Scientist: An arginine stands out in an otherwise acidic loop of our target, a CcdB family protein from Enterobacteriaceae. The binder is a nanobody.

The target sequence is: MKQGSIFRRPDNEEYPYFVIAQSGQLEDLNTRVIIPFVRWRPSLPGMSKINPGIMIDGERYILMTQLIQTVYLHELDENDFHSYRPEMRDIIVSAVDFLVTGS

The starting nanobody is: EVQLVESGGGVVQPGGSLRLSCAASGFTFSSSNMYWYRQAAGIERELIASILRSGSTHYVKSVKGRFTISRDNSENTMYLQMNSLRAEDTGLYYCATKVANSPWLRGPLHWGQGTLVTVSS

Predicted complex (target, then binder):
Amino acid sequence: MKQGSIFRRPDNEEYPYFVIAQSGQLEDLNTRVIIPFVRWRPSLPGMSKINPGIMIDGERYILMTQLIQTVYLHELDENDFHSYRPEMRDIIVSAVDFLVTGS
Amino acid sequence: EVQLVESGGGVVQPGGSLRLSCAASGFTFSSSNMYWYRQAAGIERELIASILRSGSTHYVKSVKGRFTISRDNSENTMYLQMNSLRAEDTGLYYCATKVANSPWLRGPLHWGQGTLVTVSS
Repeated sequence: MKQGSIFRRPDNEEYPYFVIAQSGQLEDLNTRVIIPFVRWRPSLPGMSKINPGIMIDGERYILMTQLIQTVYLHELDENDFHSYRPEMRDIIVSAVDFLVTGS
Repeated sequence: EVQLVESGGGVVQPGGSLRLSCAASGFTFSSSNMYWYRQAAGIERELIASILRSGSTHYVKSVKGRFTISRDNSENTMYLQMNSLRAEDTGLYYCATKVANSPWLRGPLHWGQGTLVTVSS
């Protein structure tokens, strides 16, 4: 469950993926911080600093940083693992930093 | 419409066993994580066991080793086998599942109406 691991949410058409945002330095916790993605569409709000886009399987998704949340490890199903994206570390840090500090 | 109907509650002596059932309808059961909660008088509902769509299970410490959660996807039914029952297991037992298409992984939940378990001599 590394930072930057992307999981599927089967049966969730509106929020089909999420990413582990929690640092590997905190892996001893029985909780994980996650951030969901929404499928890109033209009507999405213009808060681009906290809502960066990435491509997953050739489609554009938007990181919904304001929906950051904590879950228990046992609520994560390893069968839903999609991919590891190490570049998400810097994306997540930048988005969360802006969410918290405004800069 | 999501419906969850619990059954199998009753009165049992300490050390006894009960098997609870949760019949589910109105959603794709095989793709849903399922949960058992209980509520003793005067306290909040507490999660006691979960079973993921993959079949993976989790238990809180107070029931681990005594209770077994299971599911039968062909019957759209979840079960809770409760062994070695104690007085502190007395309460109203609920099954639950997540609301579809929520951005939140942990909730909100749909609930059944509950089935009463009383452990007394």

How is each substitution judged?

Colleague: Structures and outcomes alike are computed, with each effect called from a structure prediction model's interface score and nothing measured in a lab. Each trial alters the best nanobody so far, the incumbent, and is compared with it. Numbering is sequential along each chain, with no antibody scheme, so that target arginine is R9.

Scientist: What does N to E at position 101, in CDR3, do?

Colleague: The modelled interface deteriorates. The binder's N101 hydrogen bonds to the backbone of target E13 and rests against E14, whereas the glutamate variant cannot be placed reliably. Glutamate has no side-chain hydrogen bond donor and brings negative charge to an acidic loop, either of which could be responsible.

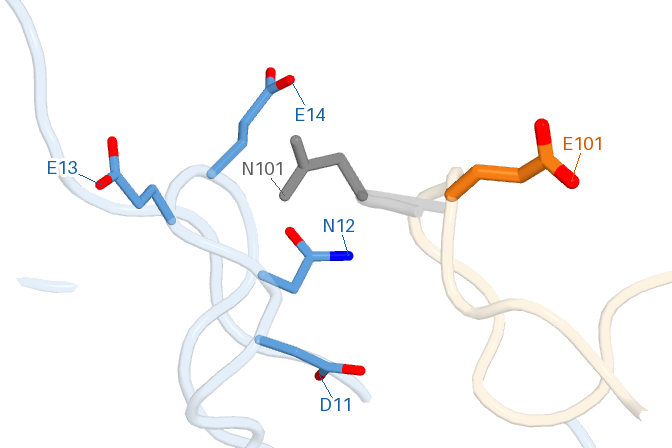
N to E at position 101 is shown by target D11, N12, E13 and E14, with the old side chain gray, the new one orange and target residues blue. These views use one predicted model apiece and draw its polar contacts as dashes; the text counts only contacts that most of the models share.

Scientist: And P to W at position 103, in the same loop?

Colleague: It scores below the incumbent. P103 lies against target Y15 and L67 while its backbone hydrogen bonds to R9 and Q69. Tryptophan leaves the binding geometry uncertain, so I can only infer that a compact ring that restrains the backbone suits this spot better than a bulky aromatic.

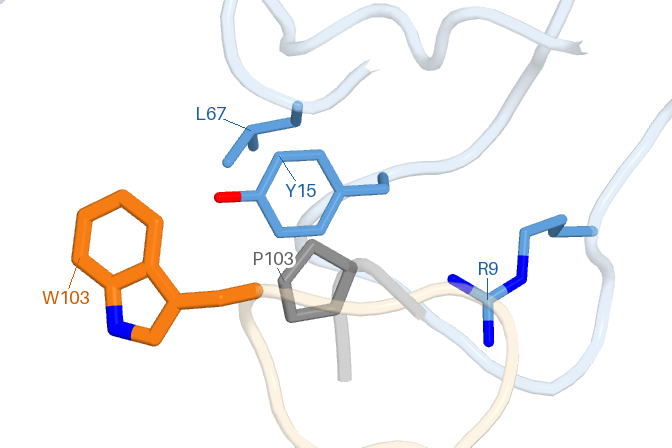
P to W at position 103 is shown with target R9, Y15 and L67.

Scientist: What about N to Y at position 101?

Colleague: That is computed to be unfavorable, and no dependable arrangement emerges. Tyrosine is uncharged, so repulsion cannot explain both results here. More likely, asparagine's short amide meets the backbone of target E13 in a way neither replacement reproduces.

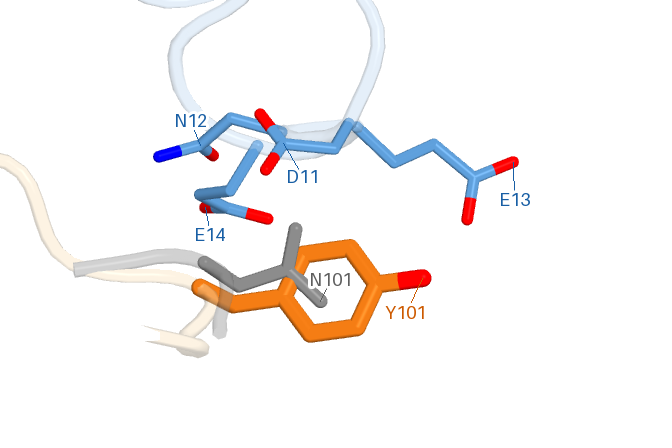
N to Y at position 101 is shown with target D11, N12, E13 and E14.

Scientist: In CDR2, how does H to Y at position 58 fare?

Colleague: The modelled interface improves, and the Y58 variant becomes the incumbent. Both the old and new rings lean on target H74. With the partner unchanged, the benefit may come from tyrosine offering that histidine a broader aromatic surface.

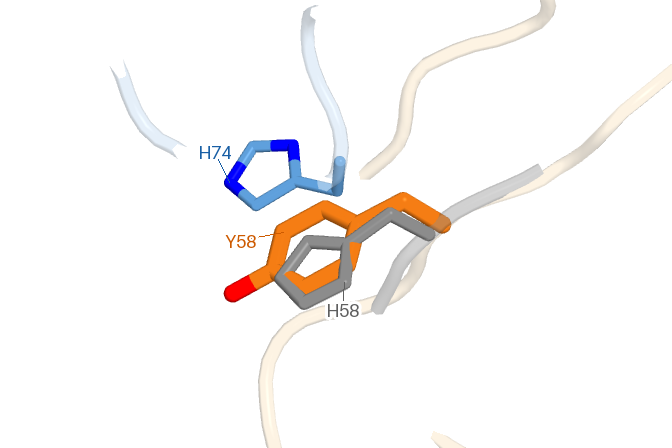
H to Y at position 58 appears beside target H74.

Scientist: What happens with S to G at position 31, in CDR1?

Colleague: It scores about level with the incumbent, so serine stays. S31 hydrogen bonds to target D11 in the starting model, but in the incumbent it only grazes P10 and D11. Glycine still brushes D11, which suggests there is little to lose by removing the side chain.

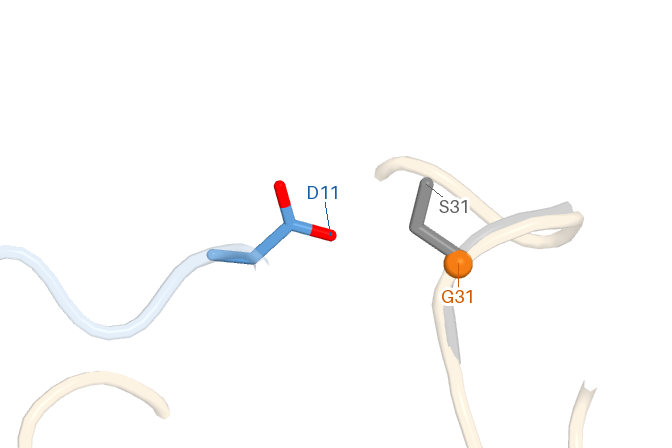
S to G at position 31 appears beside target D11.

Scientist: And S to R at position 102, in CDR3?

Colleague: It scores far below the incumbent. The backbone of S102 hydrogen bonds to target R9 and N12, bringing the two chains close together. With arginine, the prediction cannot settle on a complex. A long, charged side chain probably has no room where the backbones approach so closely.

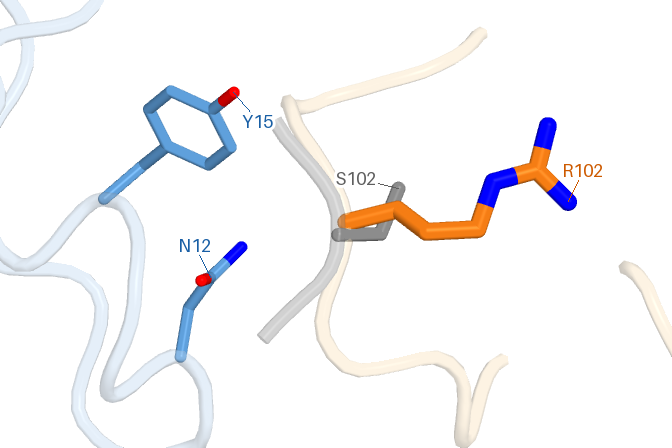
S to R at position 102 is drawn with target N12 and Y15.

Scientist: What does W to L at position 104 give?

Colleague: The variant underperforms in silico. In CDR3, W104 covers target L67 and Q69, and its backbone hydrogen bonds to R9. The leucine model is too uncertain to read contacts from. Leucine is hydrophobic too, so the breadth of the tryptophan ring may be what counts.

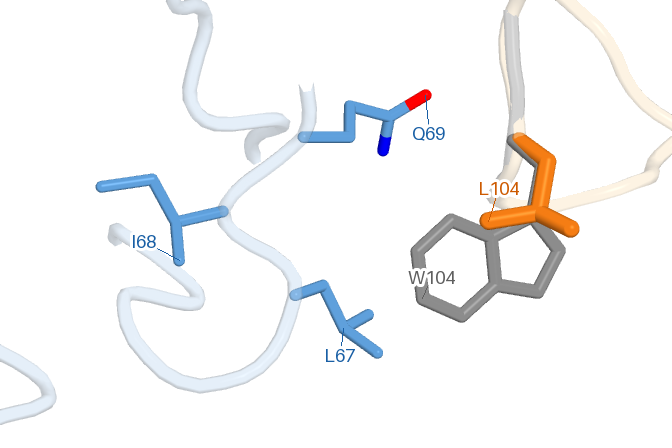
W to L at position 104 is drawn with target L67, I68 and Q69.

Scientist: How about S to T at position 54, in CDR2?

Colleague: The modelled interface deteriorates. S54 hydrogen bonds to target D77 and sits against N79, while the threonine variant has no trustworthy placement. Threonine keeps the hydroxyl, but its added methyl may crowd the site or turn that hydroxyl away from the aspartate.

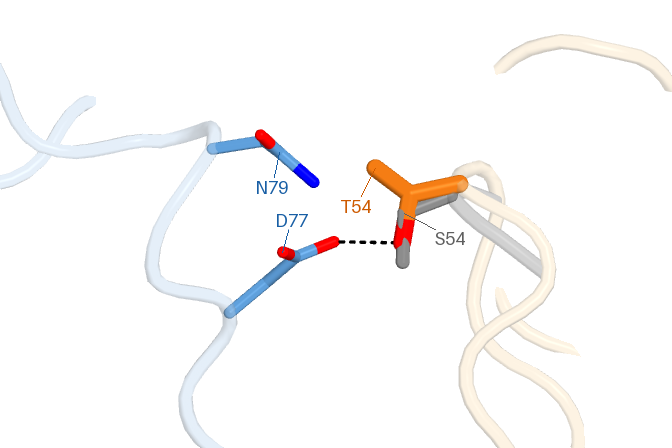
S to T at position 54 is shown with target D77 and N79.

Scientist: What comes of S to R at position 32, in CDR1?

Colleague: It outperforms the incumbent in silico, so R32 is carried forward with Y58. Serine and arginine both make only glancing contact with target D11 in this comparison, so the contacts don't explain the gain. Longer-range attraction between the new positive charge and the acidic loop is plausible.

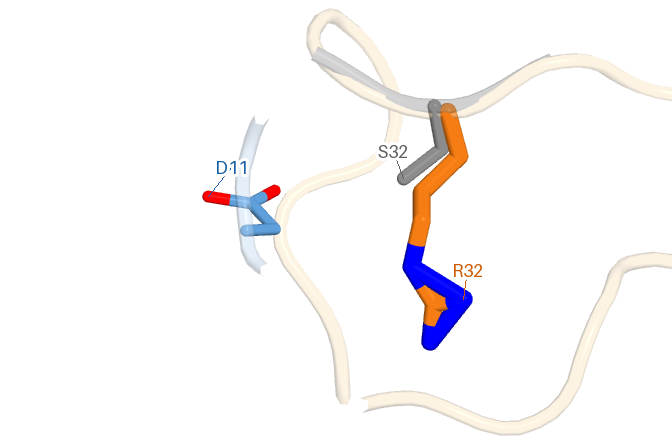
S to R at position 32 is shown with target D11.

Scientist: And L to V at position 105, in CDR3?

Colleague: That is computed to be strongly unfavorable. L105 nestles among target R9, F18, I34 and V71, with a backbone hydrogen bond to Q69. With valine, the complex is no longer predicted with confidence. Being shorter and branched nearer the backbone, valine probably cannot fill this largely hydrophobic pocket.

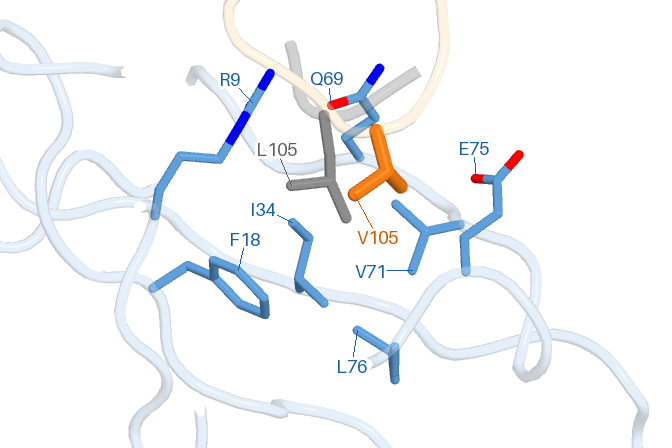
L to V at position 105 appears among target R9, F18, I34, Q69, V71, E75 and L76.

Scientist: How does N to T at position 101 compare?

Colleague: It scores below the incumbent. Threonine still rests on target E14 but loses asparagine's hydrogen bonds to the backbone of E13 and E14. Elsewhere, binder S54 and A100 gain backbone hydrogen bonds to target D77 and N12 respectively, while binder L105 loses touch with target F18. All three replacements at 101 fit the idea that the amide's reach and geometry matter.

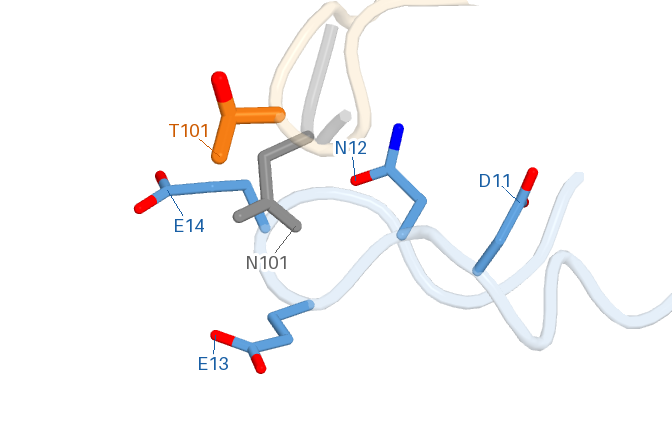
N to T at position 101 appears with target D11, N12, E13 and E14.

Scientist: What does W to L at position 104 do now that the binder carries R32?

Colleague: Again it underperforms in silico, this time with readable contacts. Leucine makes a backbone hydrogen bond to target R9 but gives up tryptophan's packing against L67 and Q69. Binder S54 gains a backbone hydrogen bond to target D77 and binder N101 meets target N12, while binder L105 loses contact with R9. The gains apparently do not make up for the missing ring.

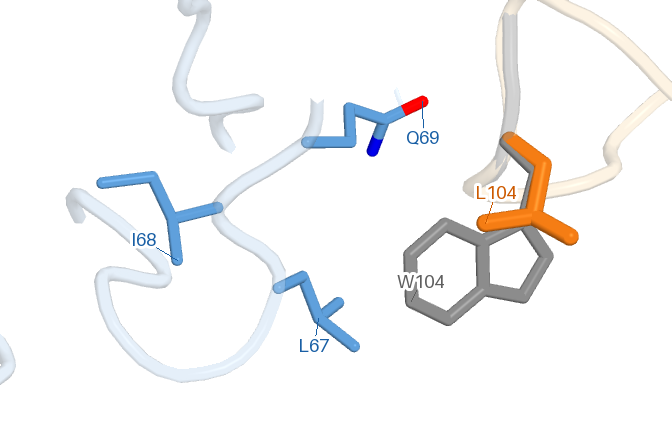
W to L at position 104 is shown with target L67, I68 and Q69.

Scientist: And S to A at position 102?

Colleague: The substitution is computed to be unfavorable. Alanine keeps the backbone hydrogen bonds to target R9 and N12, so the contacts offer no explanation. Since both a larger and a smaller residue do worse, crowding is not the whole story. Serine's hydroxyl might help shape the loop.

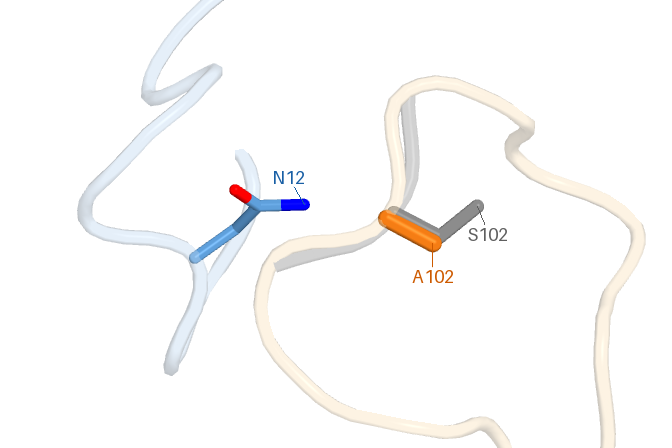
S to A at position 102 is drawn beside target N12.

Scientist: What about T to V at position 28, in CDR1?

Colleague: The modelled interface is essentially unchanged, and threonine stays. Neither residue makes persistent contact with the target, so trading a hydroxyl for a methyl presumably has little to act on.

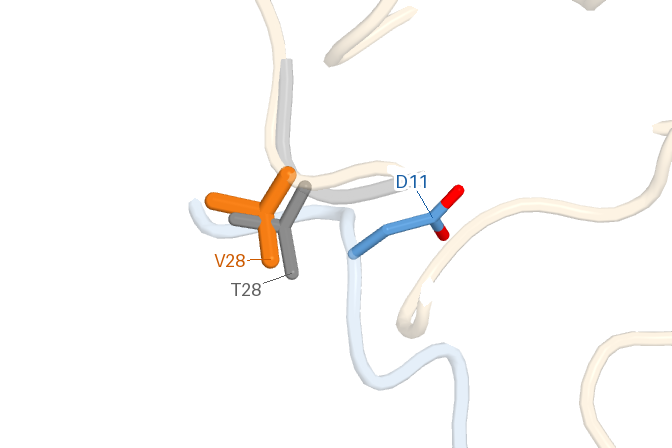
T to V at position 28 is drawn with target D11.

Scientist: How does R to N at position 106, in CDR3, turn out?

Colleague: It scores above the incumbent and is carried forward. R106 lies along target V71, Y72 and E75 and forms a salt bridge with E75. Asparagine only skims those residues, along with Q69 and T70. However, binder Y35 now touches and hydrogen bonds to target E75, and binder S54 adds a backbone hydrogen bond to target D77. Removing the long arginine may let the rest of the surface settle, outweighing the lost salt bridge.

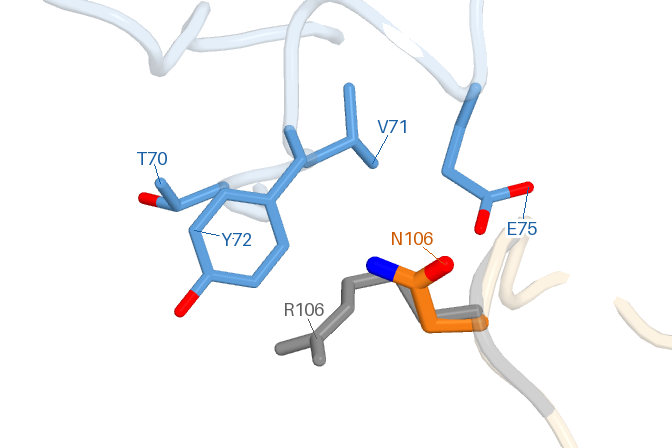
R to N at position 106 appears with target T70, V71, Y72 and E75.

Scientist: And Y to K at position 35, in CDR1?

Colleague: It is computed to be roughly neutral, so Y35 remains. Lysine replaces tyrosine's hydrogen bond and packing at target E75 with a salt bridge. Meanwhile, binder K98 loses its own bridge to E75 and sits near the like charge of target R9, and binder W104 gains a backbone hydrogen bond to R9. One lysine seems to displace the other for no net benefit.

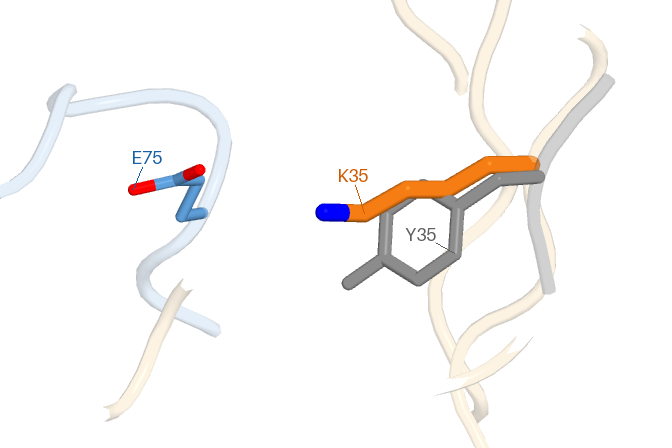
Y to K at position 35 appears beside target E75.

Scientist: What does R to W at position 53, in CDR2, do?

Colleague: The modelled interface deteriorates. R53 rests on target P10 and forms a salt bridge with D80. Tryptophan touches and hydrogen bonds to D80, but loses the charge pairing and the P10 contact. Binder Y35 also lets go of target E75, and binder S54 loses its backbone bond to target D77. A flexible cation appears to suit this acidic patch better.

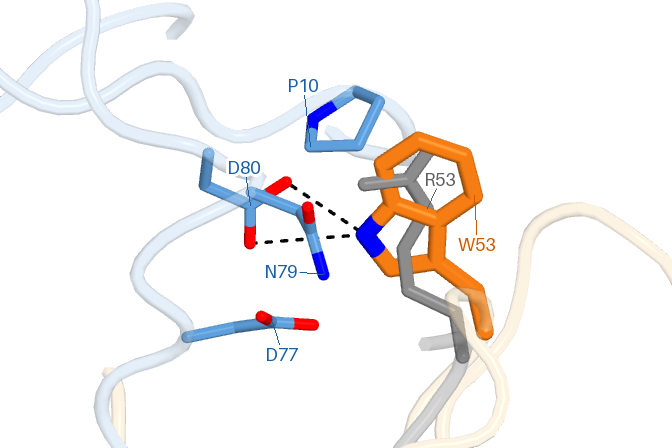
R to W at position 53 is shown with target P10, D77, N79 and D80.

Scientist: How about K to V at position 98, in CDR3?

Colleague: It is computed to be favorable and gives the new incumbent. The lysine's salt bridge to target E75 disappears, and valine merely brushes R9. E75 loses its contacts with binder Y35, but now meets binder L105 and hydrogen bonds with N106. Binder W104 also gains a backbone hydrogen bond to target R9. Removing a positive charge near R9 may help CDR3 seat itself.

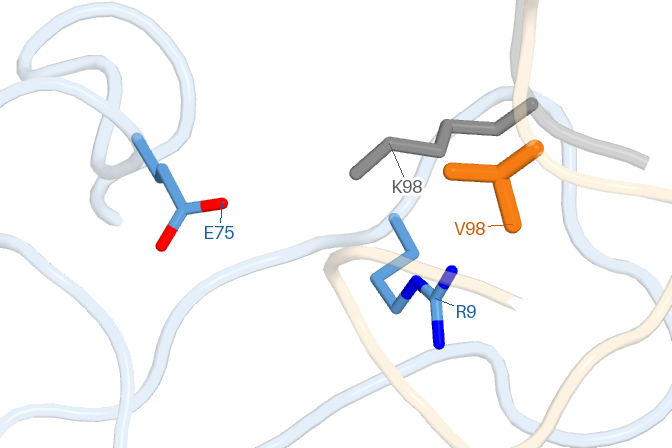
K to V at position 98 is shown with target R9 and E75.

Scientist: Which design ranks highest overall?

Colleague: The one combining H to Y at position 58, S to R at position 32, R to N at position 106 and K to V at position 98. It scores far above the start, and its interface is confidently predicted. In this model, binder R32 lies against target D11 and forms a salt bridge with it.

Its sequence is: EVQLVESGGGVVQPGGSLRLSCAASGFTFSSRNMYWYRQAAGIERELIASILRSGSTYYVKSVKGRFTISRDNSENTMYLQMNSLRAEDTGLYYCATVVANSPWLNGPLHWGQGTLVTVSS

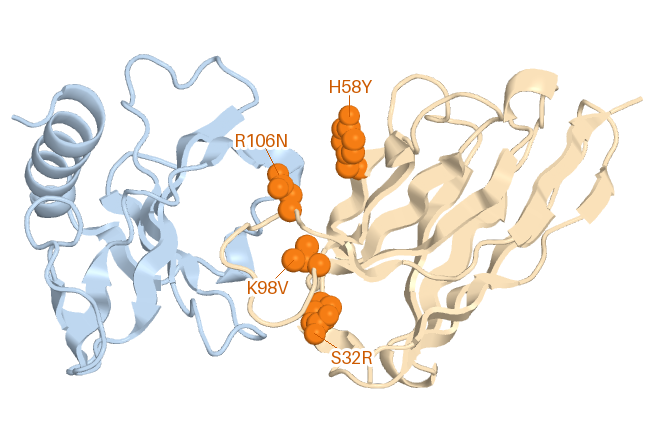
The whole final complex is shown with the target pale blue, the binder pale orange and the side chains that differ from the start as orange spheres.

Scientist: So what does this target want from a binder?

Colleague: The predictions favor a CDR3 whose backbone hydrogen bonds to target R9, N12 and Q69, with closely fitted side chains. That means a short amide at 101 for the backbone of target E13 and E14, serine at 102, and proline at 103 against target Y15 and L67. It also means a broad aromatic at 104 over target L67 and Q69, and leucine at 105 reaching target F18, I34 and V71.

Around that core, they favor arginines at 32 and 53 facing target D11 and D80, a small hydroxyl at 54 for target D77, and tyrosine at 58 against target H74. Binder positions 28 and 31 are indifferent to the substitutions tried.

Positive charge does not help everywhere on this acidic site. Near target E75, neutral valine at 98 and asparagine at 106 score above residues that form salt bridges, and lysine at 35 adds nothing. Above all, the predictions argue against a long, charged side chain at 102 or a shortened one at 105.